Biochemist: This site on the DnaJ domain from Arabidopsis thaliana x Arabidopsis arenosa mixes charged side chains, mostly basic, with aromatic and aliphatic ones. How does an 82-residue minibinder cover the greasy parts while accommodating the charges?

The target is: MEDNNPPKDYYKILEVDYDATEEMIKVSYRKLALKWHPDKHNGDTVATSKFQEINEAYNDLRLVTKTSVT

The starting binder is: SPEASARAALAALRRASPELADKYERVYVMMQRSGSDEENYRIIEREVAQDPDVPDSTYLMILTVAYRLLGLVRELRAARAQ

Predicted starting complex, target first:
Amino acid sequence: MEDNNPPKDYYKILEVDYDATEEMIKVSYRKLALKWHPDKHNGDTVATSKFQEINEAYNDLRLVTKTSVT
Amino acid sequence: SPEASARAALAALRRASPELADKYERVYVMMQRSGSDEENYRIIEREVAQDPDVPDSTYLMILTVAYRLLGLVRELRAARAQ
């Protein structure tokens, strides 16, 4: 297994490279949130879970990148 | 009800930003006129997800309101088919 540290799942969930800029992360987030919105999928459980993961990943990744810079 | 849910969401949006609420009312009119769910998803993508004036802090709220208004449009269209 080539897992370095746990946070790489946020980048994978948002479908961005590990060197993605803050802007690239934001653009991908917006596309994924629109794509997996529960109302688009009639409340399907898989889509709702994906939507929640995407929102958590965006919020946590923003906190991690801000903390790392500061 | 879909109408009550949509009105509550628009009221919340108007409290946060009257300008976004006005834009959102125009998006609702676009969806009423289109007659197609596929076109309405494209309208939401263009007017919400791709709009640089929509702040990140309000994006999910606005996206949810857009999908709730689409639900109302679908209900009204179904009622006319009866």

Structural biologist: Mainly with its helix 4, which lies against the target's largely helical surface, including K26, R30, L34, H37, D39, K40, F51 and Y58. Every structure and effect on binding here is a computational judgment of a modelled interface, not a measurement. Each mutant is compared with its parent, the best design up to that point.

Biochemist: Following Y59->E, how does the binder compare with the parent?

Structural biologist: It is predicted to bind far worse. Binder Y59 rests against target R30 and hydrogen-bonds to its backbone. With glutamate, no reliable complex emerges, so an opposite charge apparently cannot replace the ring.

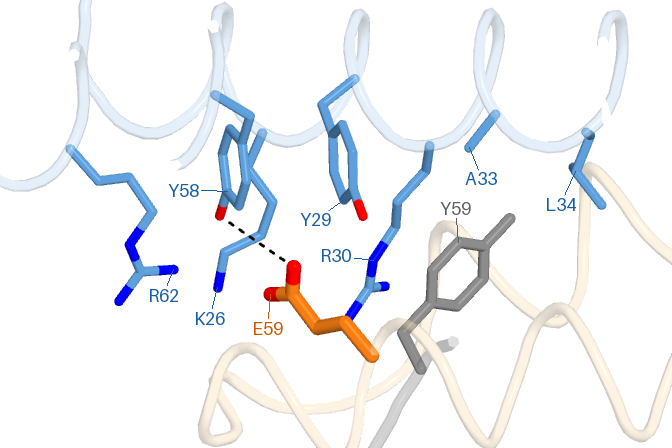
Y59->E near target Y29, R30 and L34, with the old side chain gray, the new one orange and target residues blue. Only one of the repeated predictions is pictured each time, with dashes for its possible hydrogen bonds; the description keeps to bonds found in a majority of the models.

Biochemist: Does Y67->Q strengthen binding?

Structural biologist: No, predicted binding gets weaker. Binder Y67 covers target H37, D39 and K40 and hydrogen-bonds to the L34 backbone. Glutamine can hydrogen-bond too, but lacks a broad flat face, which may be why the binder's placement becomes uncertain.

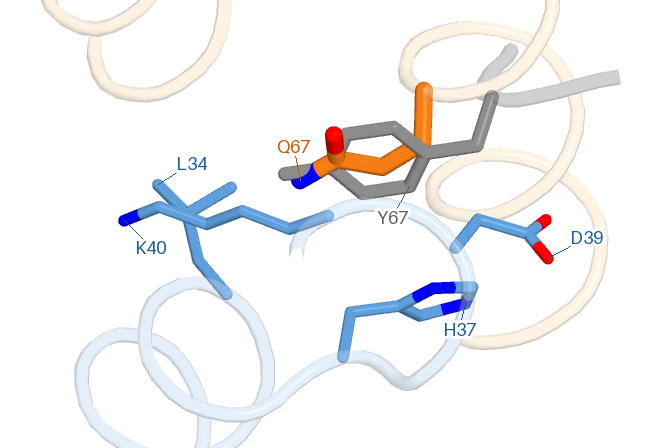
Y67->Q beside target L34, H37, D39 and K40.

Biochemist: With D56->K, would the complex be more or less stable?

Structural biologist: Much less stable, by prediction. Binder D56 forms salt bridges with target K26 and R30 and a hydrogen bond with Y58. Lysine probably meets repulsion there, and the mutant finds no convincing position.

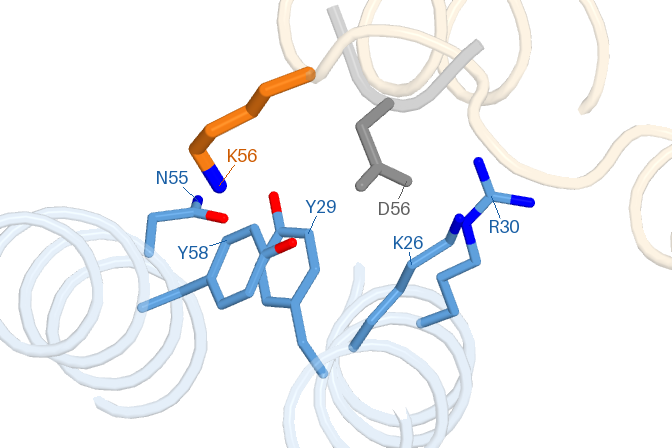
D56->K, laid onto the parent's pose, near target K26, R30 and Y58.

Biochemist: What does A12->R + Q32->E + Y67->F do to target engagement?

Structural biologist: It probably strengthens it, and this becomes the parent. Binder F67 gives up the hydroxyl's hydrogen bond but lies against target L34, H37, D39 and K40. Binder Y59 gains contact with target Y29, and binder L63 with target A33. Positions 12 and 32 make no lasting target contact. The hydroxyl looks dispensable, though no single substitution can take the credit.

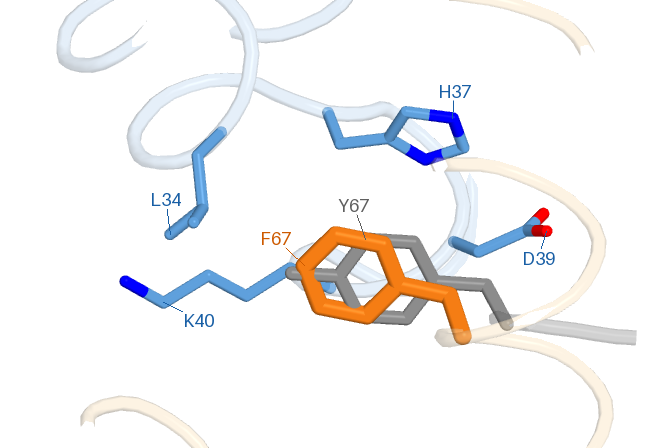
Y67->F beside target L34, H37, D39 and K40.

Biochemist: Tell me whether A49->S + L60->F + T64->N affects binding.

Structural biologist: It seems to: predicted binding weakens sharply, with no dependable arrangement. In the parent, binder A49 touches target R30, L60 meets target F51, and T64 hydrogen-bonds to target H37. Larger side chains might crowd these contacts, but their effects cannot be separated.

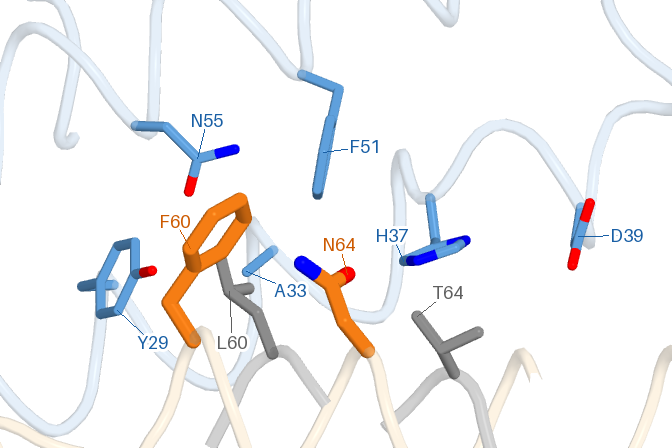
L60->F and T64->N near target H37 and F51.

Biochemist: Where does I44->N land relative to the parent?

Structural biologist: On par in the prediction, so the parent stays. Binder I44 only grazes target L34, and asparagine makes no persistent contact. Binder D56 picks up target Y29, while Y59 loses it and Y41 loses target K40. Position 44 seems peripheral.

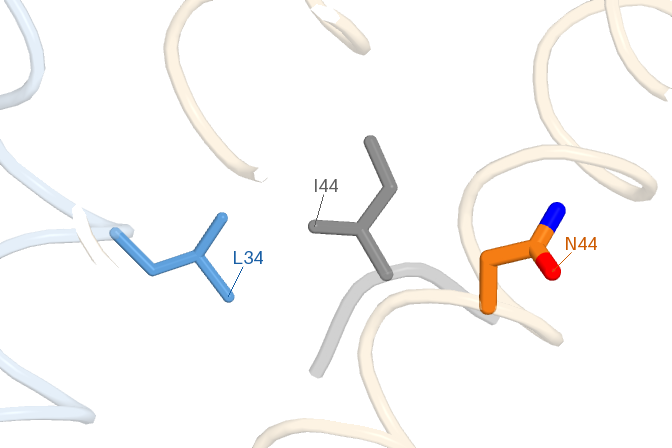
I44->N near target L34.

Biochemist: How does binding after M30->L compare?

Structural biologist: It is predicted to be far better, and the substitution is kept. Neither side chain at binder position 30, in helix 2, holds a contact with the target, although binder A49 gains a backbone hydrogen bond to target R30. Leucine might improve the binder's internal packing, but the contacts hardly explain so large a gain.

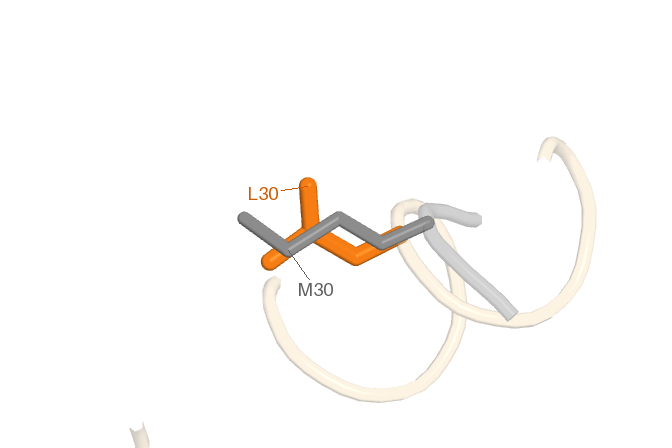
M30->L, with no target residue close enough to be drawn.

Biochemist: Does Y59->P tighten binding?

Structural biologist: No, modelled binding gets much weaker, and no clear binding mode remains. Proline removes the ring that lies against target Y29 and R30, along with the hydrogen bond to the R30 backbone. It may also distort helix 4.

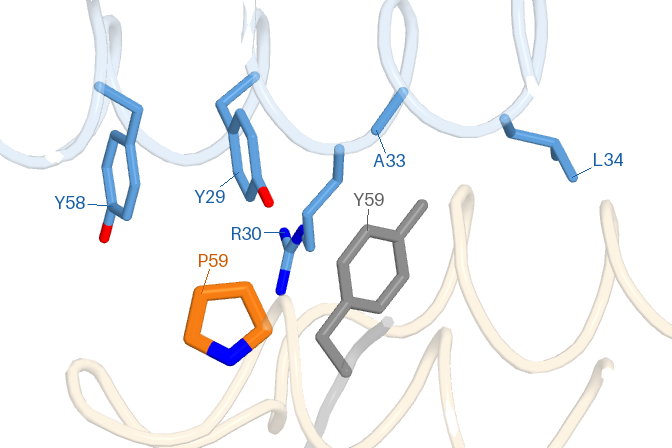
Y59->P near target Y29, R30 and L34.

Biochemist: If D56->K goes into this parent, is the complex more or less stable?

Structural biologist: Again it is predicted to be far less stable, without a trustworthy pose. Here binder D56 pairs with target R30 and both touches and hydrogen-bonds to Y58. The improved parent evidently cannot offset a positive charge in these basic surroundings.

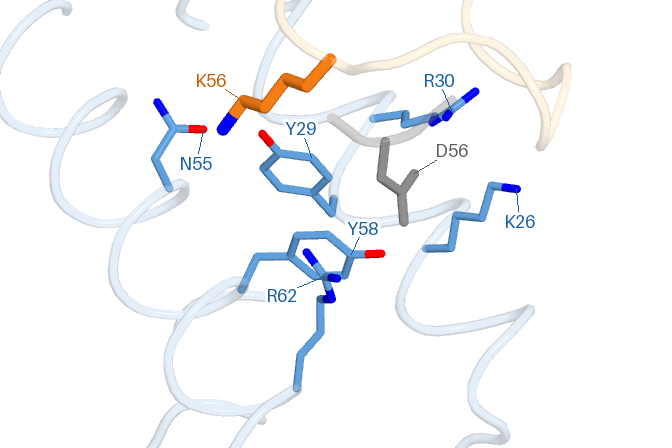
D56->K, laid onto the parent's pose, near target K26, R30, Y58 and R62.

Biochemist: What do you predict for engagement with D56->Y?

Structural biologist: Probably much weaker engagement. Tyrosine touches target Y29, Y58 and R62, but the salt bridge to R30 and hydrogen bond to Y58 disappear. Binder D53 gains a salt bridge with target K26, while binder A49 and D51 lose backbone hydrogen bonds to target R30. The bulky ring may disturb how that arginine is held.

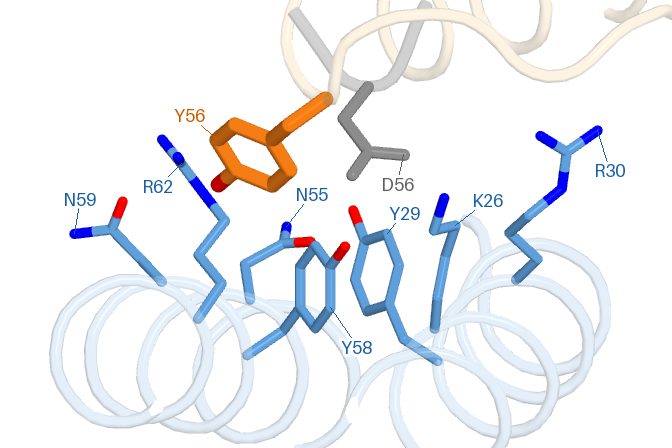
D56->Y among target Y29, R30, Y58 and R62.

Biochemist: Does A49->Q + T64->Q + F67->A affect binding?

Structural biologist: It seems to: predicted binding falls steeply, and the docking is unresolved. Alanine removes the ring covering target L34, H37, D39 and K40, while longer glutamines replace the small residues meeting target R30 and H37. Any of these could contribute.

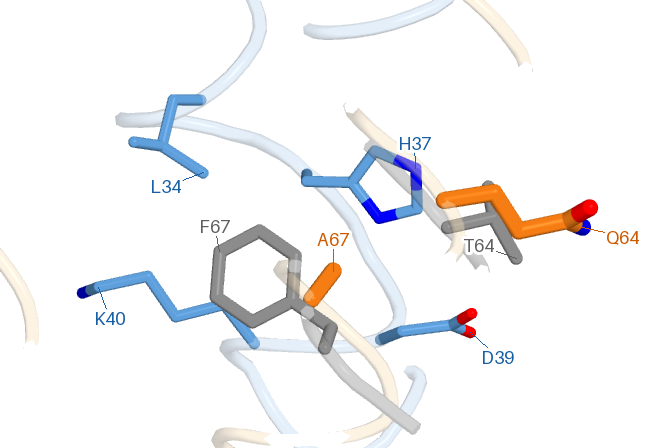
F67->A and T64->Q near target L34, H37, D39 and K40.

Biochemist: Where does Y59->D land?

Structural biologist: Far below the parent in predicted binding, with no settled placement. Aspartate is probably too short to reproduce tyrosine's contact with target Y29 and R30 or its backbone hydrogen bond. As with glutamate, negative charge does not compensate.

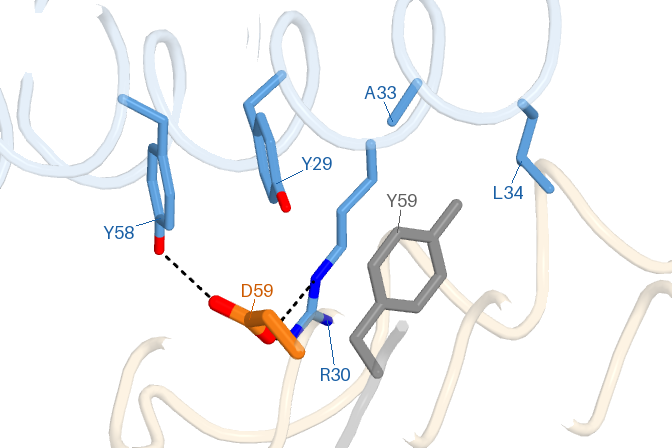
Y59->D near target Y29, R30 and L34.

Biochemist: Following I44->T + E45->M + F67->Y, how does the binder compare?

Structural biologist: It is expected to bind far worse. Binder M45 touches target L34 as glutamate does, and T44 makes no stable contact. Y67 keeps target H37, D39 and K40 but loses L34, without recovering its hydrogen bond. Binder R68 settles against target D39, while binder Y41, A49 and Y59 lose their links to target K40, R30 and Y29, respectively. This fits a preference for phenylalanine at 67 without proving it.

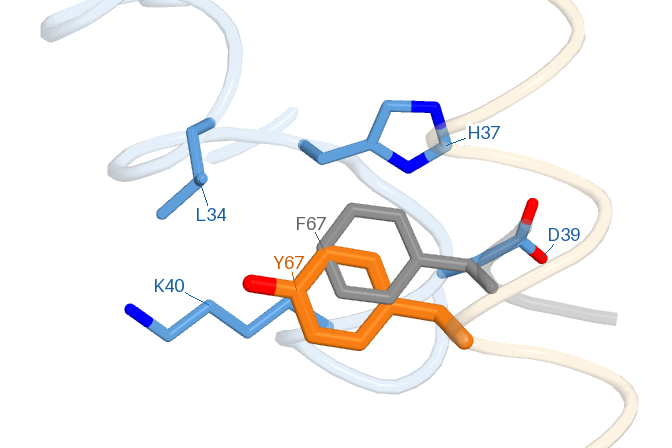
F67->Y beside target L34, H37, D39 and K40.

Biochemist: Does Y59->K strengthen binding?

Structural biologist: No, computed binding is much weaker, and no credible complex forms. Lysine trades the ring against target Y29 and R30 for a like charge beside the arginine. Since acids and proline also fare badly, losing tyrosine's shape and hydrogen bond is the likelier common cause.

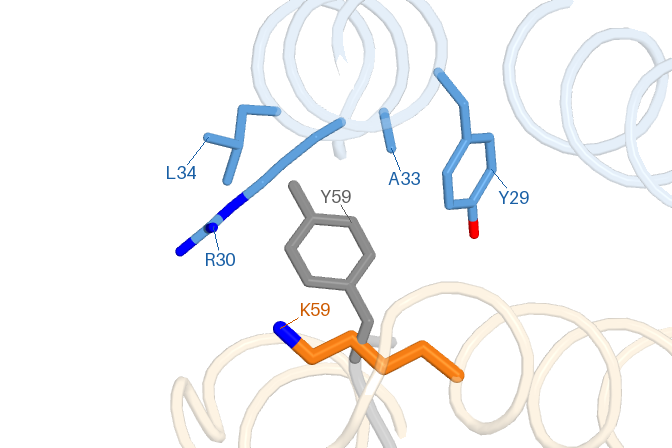
Y59->K near target Y29, R30 and L34.

Biochemist: Would E45->L + L60->A + L63->W make the complex more or less stable?

Structural biologist: Much less stable, the prediction says, with the binder's position in doubt. Binder E45 normally touches target L34, L60 reaches target F51, and L63 nestles against target A33, L34 and H37. Alanine could leave a gap and tryptophan could clash, but neither is isolated here.

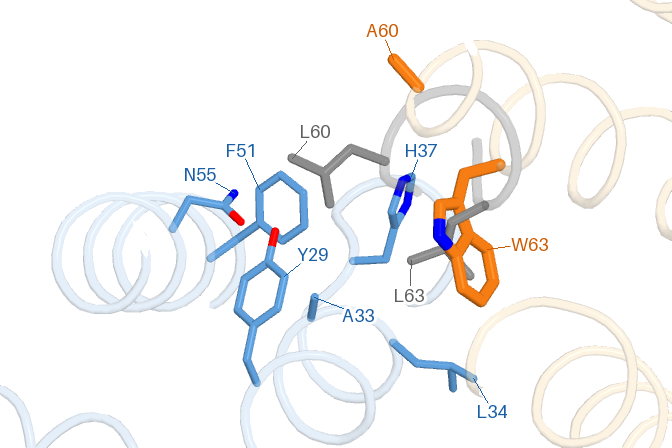
L63->W and L60->A, laid onto the parent's pose, near target A33, L34, H37 and F51.

Biochemist: What is the consequence of L63->Y for engagement?

Structural biologist: Probably far weaker engagement, again without a well-defined pose. Leucine's compact, nonpolar side chain suits the patch formed by target A33, L34 and H37. Tyrosine is presumably too large or too polar for it.

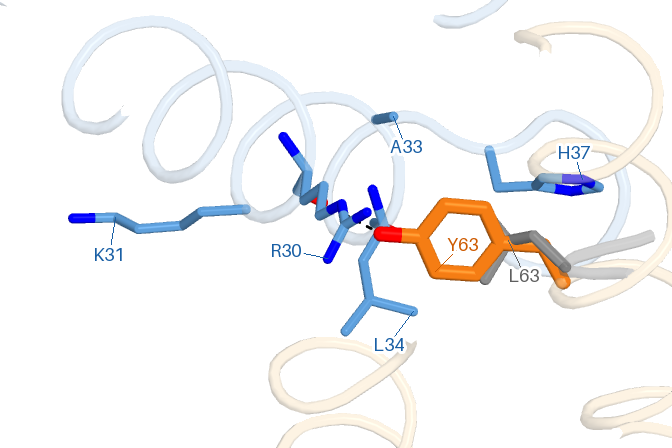
L63->Y near target A33, L34 and H37.

Biochemist: Tell me whether R68->N changes binding.

Structural biologist: It seems to: predicted binding weakens greatly. Binder R68 only brushes target D39 in this parent, asparagine makes no sustained contact, and binder L63 loses target A33. Attraction to D39 may matter, since the starting design has a salt bridge there, but these small contact changes do not fully explain the drop.

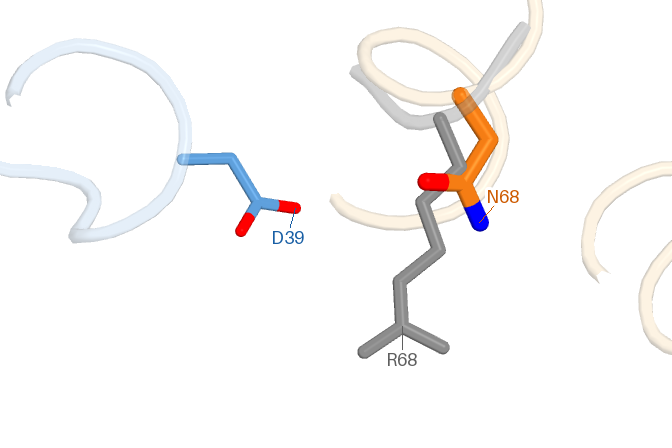
R68->N near target D39.

Biochemist: Where does Y41->E land relative to the parent?

Structural biologist: Above it in predicted binding, so it becomes the parent. Binder Y41 leans on target K40, whereas glutamate scarcely reaches it. The charges may attract, though no salt bridge appears. Backbone hydrogen bonding to target R30 shifts from binder A49 and D51 to P52, binder R68 closes on target D39, and binder Y59 loses target Y29.

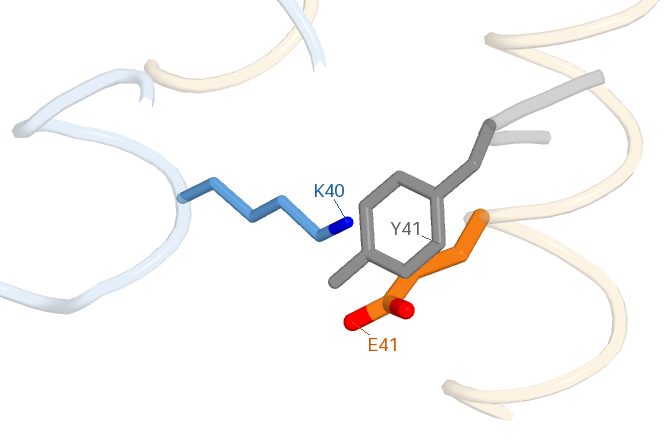
Y41->E beside target K40.

Biochemist: Following D56->T, how does binding compare?

Structural biologist: It is predicted to be comparable, so the parent is retained. Binder D56 has salt bridges to target R30 and R62 and a hydrogen bond to Y58. Threonine instead hydrogen-bonds to R30 and touches Y29. Binder D53 now forms salt bridges with target K26 and R30, binder V48 meets target L34, and P52 loses its bond to R30. A small polar residue seems sufficient when a nearby acid supplies the charge.

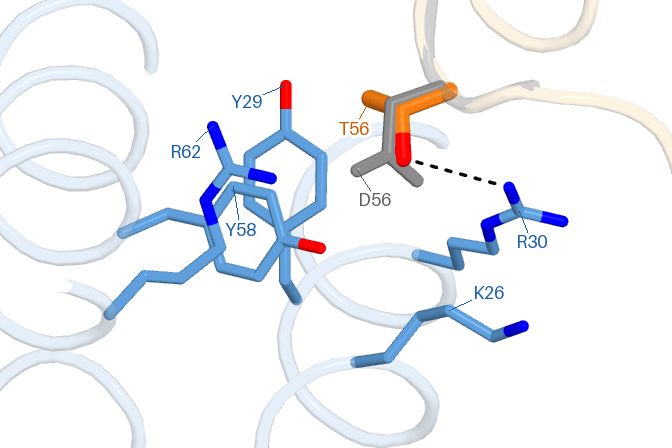
D56->T among target K26, Y29, R30, Y58 and R62.

Biochemist: Which design is best overall?

Structural biologist: The one carrying A12->R + M30->L + Q32->E + Y41->E + Y67->F. It is predicted to bind far better than the start, with a confidently modelled interface.

Its sequence is: SPEASARAALARLRRASPELADKYERVYVLMERSGSDEENERIIEREVAQDPDVPDSTYLMILTVAFRLLGLVRELRAARAQ

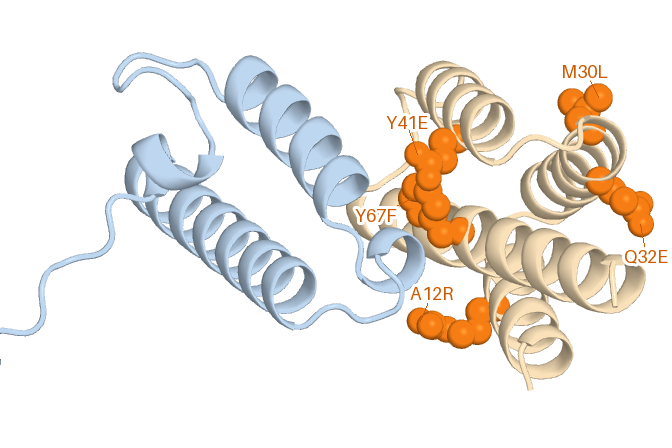
The whole final complex, with the target pale blue, the binder pale orange and side chains that differ from the start as orange spheres.

Biochemist: So what does this target want from a binder?

Structural biologist: The predictions favor a helix 4 that presents tyrosine at 59 to target R30, leucine at 63 to target A33, L34 and H37, and an aromatic ring at 67, probably phenylalanine, beside them. They favor aspartate or threonine at 56, facing the target's basic patch, and arginine at 68 near target D39. The binder loop at P52 and V54 holds target R30 through backbone hydrogen bonds.

Binder L60 against target F51 and T64 against target H37 look worth keeping, although both change only in combinations. Beyond helix 4, the predictions prefer leucine at binder position 30 and glutamate at 41. They disfavor lysine or tyrosine at 56, charged residues or proline at 59, tyrosine at 63, glutamine at 67 and asparagine at 68.